Fitting a nanobody to a conserved cytosolic protein from Lactobacillaceae

Let us begin with an asparagine. It sat on a helix of our target, a conserved cytosolic protein from Lactobacillaceae, with greasy methionines to one side and acidic residues to the other. Facing it was a nanobody of 123 residues. None of these binders was ever made or assayed, so every structure and outcome is a prediction.

The target sequence was: MNNYSYPIFPDWSKEELMDMMALYNAVESAYEDANGVNAEKVVKLYNRFREINPAKMEQKQIDRDFQNISDYSIYKTFQAATKAKTKNIRM

The starting nanobody was: QVQLQESGGGLVQAGGSLRLTCALSERAARRGAQGWFRQPPGKEREFVASLIVVIGEAHYTDSVKGRFTISRDNAENTLYLQMNSLKTEDTAVYYCAAFRDAETFDESGVAYWGQGTQVTVSS

Modelled complex:
């Protein structure tokens, strides 16, 4: 049984799964860590997320499900990263 | 705020076994990797083992390979360290940890620490 509560789709490859996890971790760091998270990393991971999940409805479902679990927003974190004036962002 | 709590430490003779348990909060459990560190007497805290949850991959420091096994109980959000063939050199305070991501498994990569549990291996 999978004890990882964030959204996981069974047809993701191992590489895609690790990339999605990396995005989830980056968003967690933006909200939780004193040093925040590297903005360029967030942008790259978000772009990868859109490649893995090209359907807009899937992207919105993942963001909603992640936010329901964590209280954190993937999209707002991405927006902050695109507007960043510093290397790291904090949410 | 306490996100991880270790138990199961104690005194054991060399060659014996001990199983450490770490209760994970939901927040700690949602991180992609958890693991164990230890601080031997008079030494710096050092990495022991990690588990990348989503792919089930474990990593170990060389000195414990083949003797220690990290695992996780999905139903109870509990991380374990099974320690076999214990040596006096394994004497340390053992810490449970949740990593920020699956890329950095040194102290700088830890998001949450446990309080530590003492393991003492007597000859």
């Amino acid at each position: 049984m999978n004890n990882y509560s964030y959204p996981i789709f069974p047809d993701w490859s191992k590489e895609e799964l690790m990339d999605m996890m990396a995005l989830y971790n980056a968003v967690e760091s933006a909200y939780e860590d004193a040093n925040g998270v590297n903005a360029e990393k967030v942008v790259k991971l978000y772009n990868r997320f859109r490649e893995i999940n090209p359907a807009k409805m899937e992207q919105k479902q993942i963001d909603r499900d992640f936010q329901n679990i964590s209280d954190y927003s993937i999209y707002k974190t991405f927006q902050a990263a695109t507007k960043a004036k510093t290397k790291n962002i904090r949410m | 705020q306490v996100q991880l709590q270790e138990s199961g430490g104690g005194l054991v003779q060399a060659g014996g076994s001990l199983r450490l348990t770490c209760a994970l909060s939901e927040r700690a459990a949602r991180r992609g990797a958890q693991g164990w560190f230890r601080q031997p007497p008079g030494k710096e805290r050092e990495f022991v083992a990690s588990l990348i949850v989503v792919i089930g991959e474990a990593h170990y420091t060389d000195s414990v390979k083949g003797r220690f096994t990290i695992s996780r109980d999905n139903a109870e959000n509990t991380l374990y360290l099974q320690m076999n063939s214990l040596k006096t050199e394994d004497t340390a305070v053992y810490y449970c940890a949740a990593f920020r991501d699956a890329e950095t498994f040194d102290e700088s990569g830890v998001a949450y620490w446990g309080q530590g549990t003492q393991v003492t291996v007597s000859s």

Numbering ran sequentially along each chain, without an antibody scheme. The asparagine was the target's N25, flanked by M18 and M21 on one side and E28, E32 and D33 on the other. Every swap was made in the nanobody, on the best design so far.

Round one was E103T, in CDR3, where the glutamate only grazed the target's K41. Predicted binding was stronger, and the swap stayed. The threonine made no lasting contact, but the backbone of the binder's R31 gained a hydrogen bond to N25, while framework residue N74 lost one to the target's M1. Perhaps shedding a charge near an acidic surface let the loops settle differently.

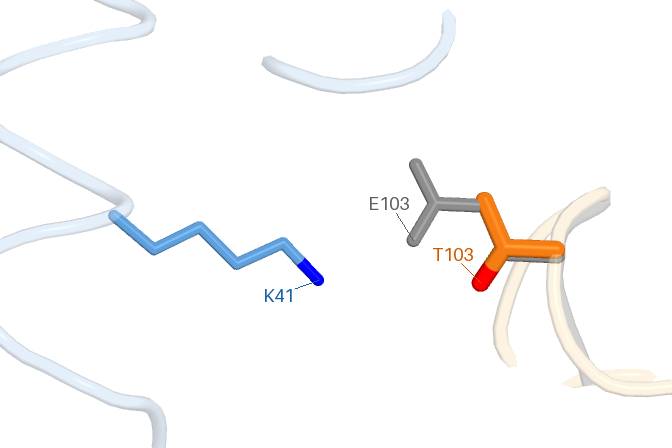
E103T near K41, with the old side chain gray, the new one orange and target residues blue. Here and below, any dashes link polar atoms that lie close in one sampled model; the discussion ignores those that don't recur across predictions.

Round two combined R30L and G32S in CDR1 with A102F in CDR3. The arginine had lain against the target's Y6, hydrogen bonding to it and to the backbone of I69. The glycine had brushed Y4 and M21, and the alanine M18, M21 and N25. The modelled interface improved, and all three were carried forward. L30 packed against Y6 and I69, S32 hydrogen bonded to N25, and F102 covered M18, M21 and A22. The binder's R27 also reached the backbone of S70, although R31 lost its hydrogen bonds to N25 and S29. Each new side chain plausibly suited its surroundings, but this round could not divide the credit.

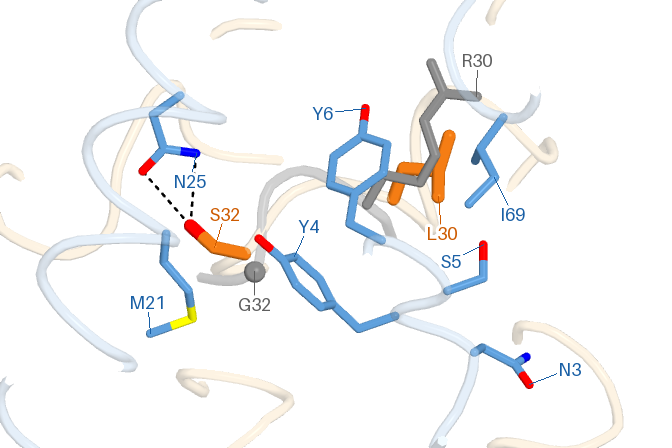
R30L and G32S among the target's Y4, Y6, M21, N25 and I69.

Round three tried I55V in CDR2, at an isoleucine lightly touching the target's K14, L17 and M18. Computed binding was essentially unchanged, so isoleucine remained. Valine still skimmed L17 and M18, and the binder's E57 gained a salt bridge to K14. The missing carbon apparently had contributed little.

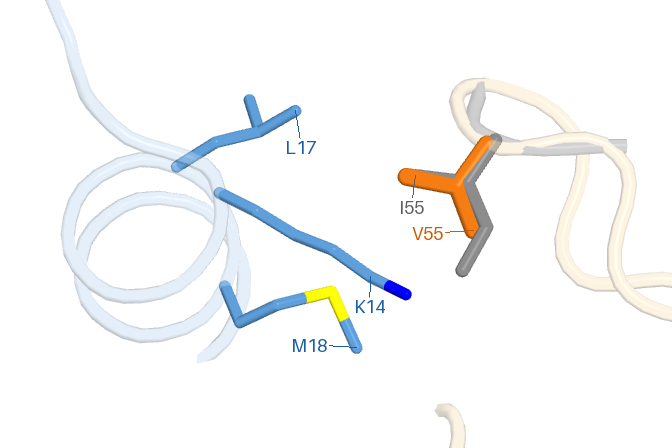
I55V beside the target's K14, L17 and M18.

Round four brought S32L, F102S and T103D. The serine had bonded to the target's N25, the phenylalanine had covered M18, M21 and A22, and the threonine had no regular partner. Predicted affinity was far lower. No reliable binding arrangement emerged, and with three changes at once, none could be singled out.

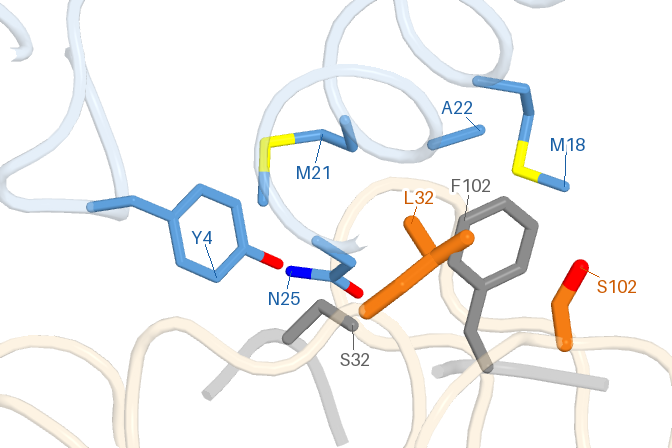
S32L and F102S with the target's Y4, M18, M21, A22 and N25.

Next came R27Y, I52G and F102L. In CDR1, R27 had bonded to the target's S70 backbone and rested on Y72. In CDR2, I52 had just reached M21, while F102 lay on the methionine patch. Computed binding went down sharply, and the set was discarded. The complex could not be placed with confidence, so whether leucine alone could replace the ring stayed open.

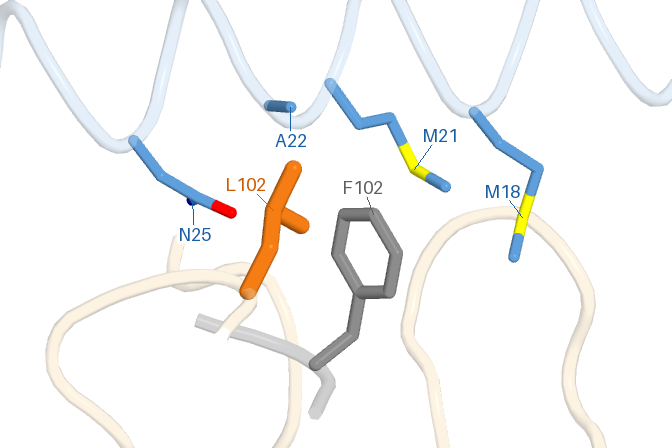
F102L, laid onto the earlier design's pose, by the target's M18, M21, A22 and N25.

Round six took S32L by itself, replacing the serine bonded to the target's N25. This was expected to hurt badly, and serine stayed. The model offered no convincing placement. Leucine cannot hydrogen bond through its side chain, and its bulk probably crowded a tight spot.

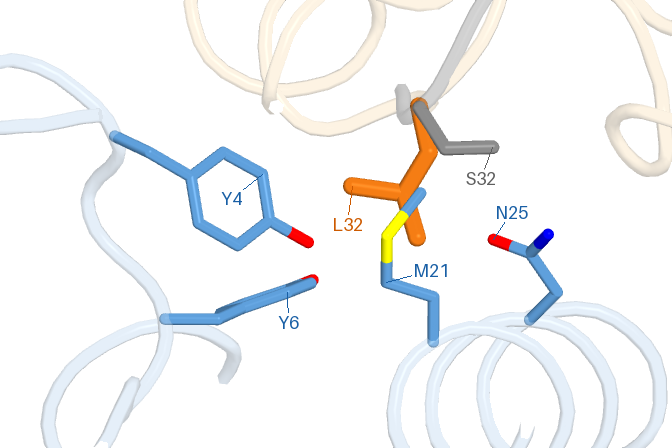
S32L near the target's Y4, Y6, M21 and N25.

Round seven was F102N, again at the ring over the target's M18, M21 and A22. Predicted binding was much weaker, with no dependable docking, so phenylalanine was kept. Methionine's flexible, sulfur-bearing chain packs well against aromatic rings, and a small polar amide likely left that surface poorly covered.

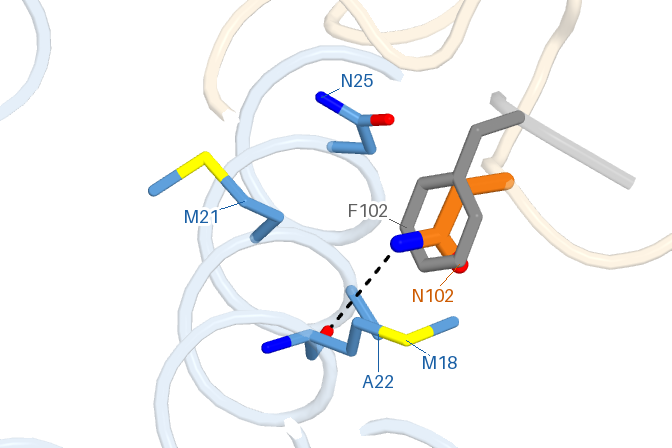
F102N facing the target's M18, M21, A22 and N25.

Round eight made A29G in CDR1, where alanine had only slight contact with the target's N3. Computed binding went up, and this became the best design so far. Glycine had no steady partner, but its neighbor L30 now packed on Y4 and S5 too, while the binder's V54 let go of Y4. Glycine's backbone freedom may have let the loop seat the leucine more fully.

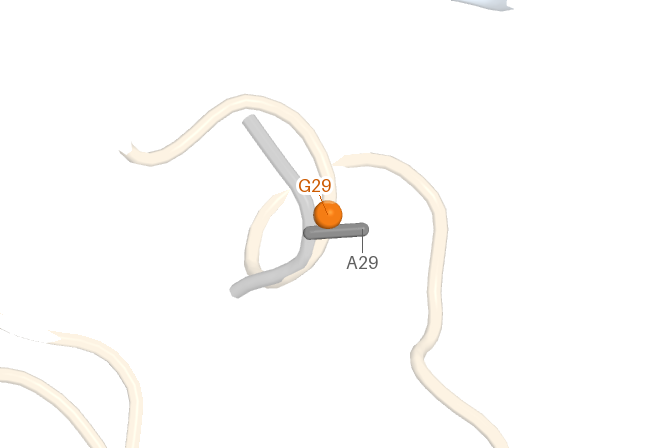
A29G, with no target residue close enough to be drawn.

Round nine reversed a charge with E57R, at a CDR2 glutamate on the fringe of the target's K14. The modelled interface deteriorated severely, and the swap was dropped. No trustworthy complex was found. Repulsion between arginine and lysine was a possible cause, though so faint a contact hardly explained so large a loss.

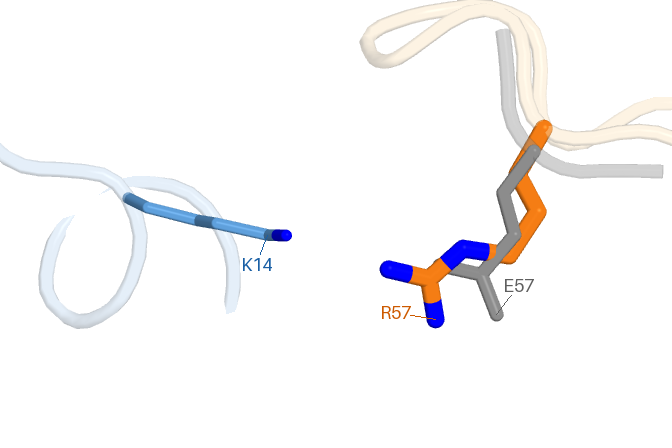
E57R next to the target's K14.

Round ten reversed another, D101K, at a CDR3 aspartate resting on the target's N25. Predicted affinity fell steeply, so aspartate stayed. The binder's position became uncertain. In the starting design this aspartate had paired with the target's K41, so a longer, positive side chain may have been unwelcome there.

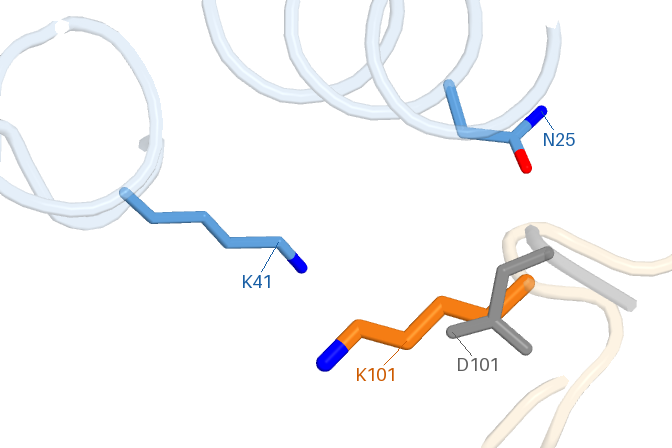
D101K, laid onto the earlier design's pose, near the target's N25 and K41.

Round eleven was L30F, at the leucine nestled among the target's Y4, S5, Y6 and I69. Predicted binding came out far weaker, and leucine was retained. The ring packed only on Y4, with a hydrogen bond from its backbone to Y6, and the binder's R27 came off Y72. Evidently being hydrophobic was not enough, and the ring was probably too broad.

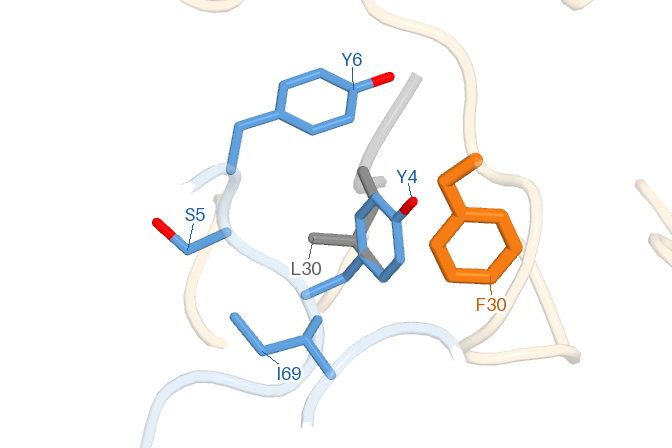
L30F among the target's Y4, S5, Y6 and I69.

Round twelve grouped S32I, I55L and A111K. The serine had bonded to the target's N25, the isoleucine by now packed on M18, and the CDR3 alanine had no stable contact. The combination was expected to hurt greatly and was set aside. It gave no credible complex. Another bulky residue at 32 echoed round six, although the other two swaps could have contributed.

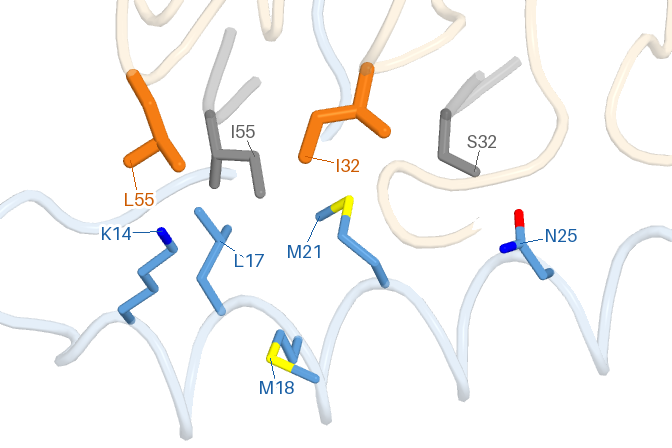
S32I and I55L with the target's K14, L17, M18, M21 and N25.

Round thirteen joined L30F to R100Y and Y112W, both in CDR3. The leucine had its place by the target's Y4 and Y6, R100 formed a salt bridge with D33, and Y112 hydrogen bonded to E32. Computed binding dropped a long way, and none was kept. The binding arrangement was unresolved. Since L30F had been costly alone, the other two could not be judged.

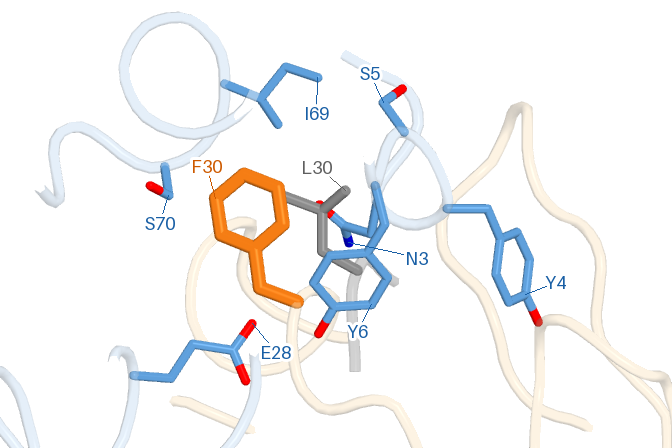
L30F with the target's Y4, S5, Y6, E28, I69 and S70.

Round fourteen was R31M, at a CDR1 arginine that lay along the target's E28 and formed salt bridges with both E28 and E32. Predicted affinity was much lower, and arginine remained. The model could not settle on a complex. Methionine is also long but carries no charge, which suggested that the salt bridges mattered.

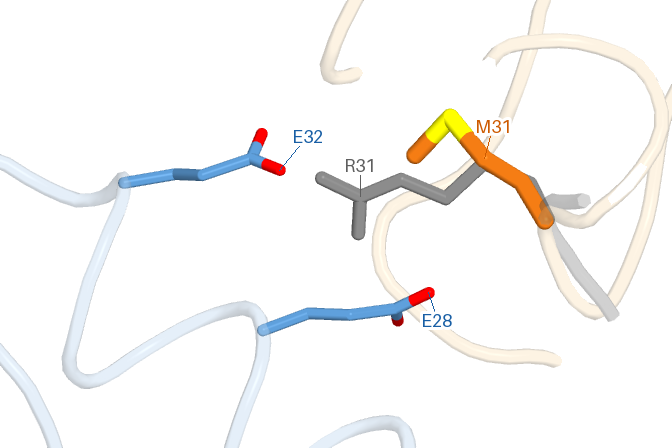
R31M, laid onto the earlier design's pose, by the target's E28 and E32.

Round fifteen, L30R, restored the original residue where leucine touched the target's Y4, S5, Y6 and I69. The modelled interface deteriorated greatly, so leucine stayed. Arginine packed on and hydrogen bonded to Y6 alone. The binder's R27 left S70 and Y72 for a salt bridge with E32, and V54 regained Y4. One polar contact apparently could not replace the leucine's wider packing.

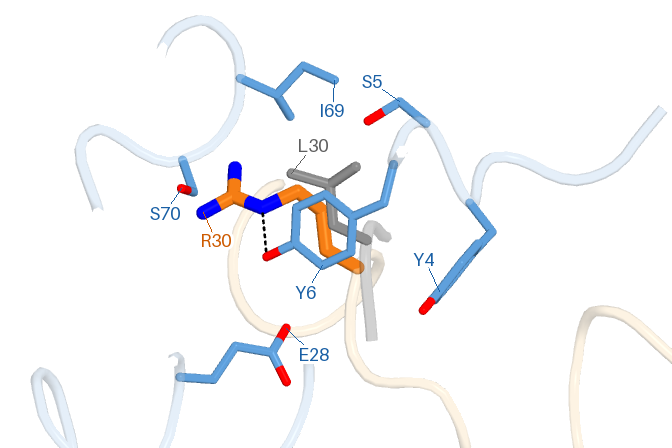
L30R near the target's Y4, S5, Y6, E28, I69 and S70.

Round sixteen tried L30I, exchanging the same leucine, with the same four partners, for its isomer. Predicted binding was far weaker, and the swap was not taken. Isoleucine packed on the target's Y4 and Y6 and bonded to Y6 through its backbone, but missed S5 and I69, and the binder's R27 again lost Y72. Branching closer to the backbone probably gave it the wrong shape. All three replacements for leucine had lost I69.

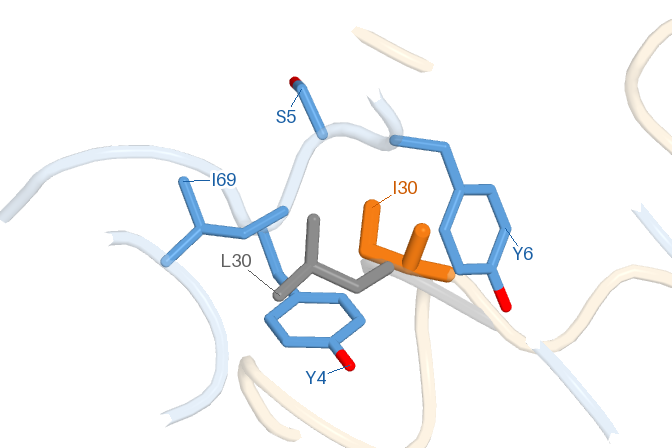
L30I among the target's Y4, S5, Y6 and I69.

The best design overall was the one from round eight, carrying A29G, R30L, G32S, A102F and E103T. Its interface was modelled with confidence, and its predicted binding was far stronger than at the start.

Its sequence was: QVQLQESGGGLVQAGGSLRLTCALSERAGLRSAQGWFRQPPGKEREFVASLIVVIGEAHYTDSVKGRFTISRDNAENTLYLQMNSLKTEDTAVYYCAAFRDFTTFDESGVAYWGQGTQVTVSS

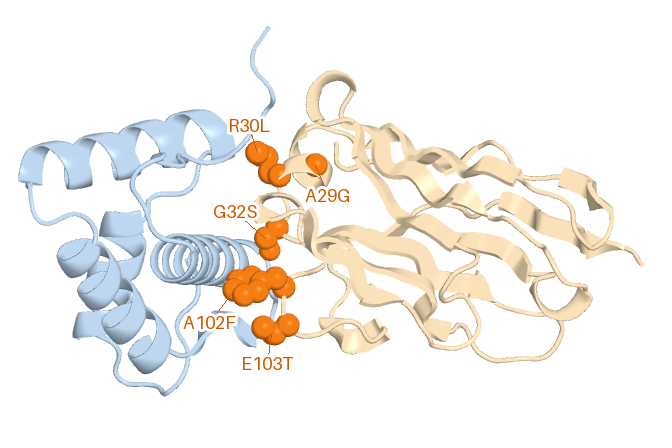
The whole final complex, target pale blue and binder pale orange, with side chains that differ from the start as orange spheres.

So what did this target want? The predictions favored leucine at binder position 30, fitted against the target's Y4, S5, Y6 and I69, with glycine just before it. They favored a small hydrogen-bonding residue at 32 for N25, and phenylalanine at 102 over M18, M21 and A22. Along the acidic stretch, they favored arginine at 31 for E28 and E32. The binder's R27, V54, R100 and Y112 also held contacts, though none was varied alone, and position 55 accepted isoleucine or valine.

The things to avoid, by these predictions, were phenylalanine, isoleucine or arginine at 30, a greasy, bulky residue at 32, a small polar one at 102, loss of the charge at 31, and a positive charge at 57 or 101.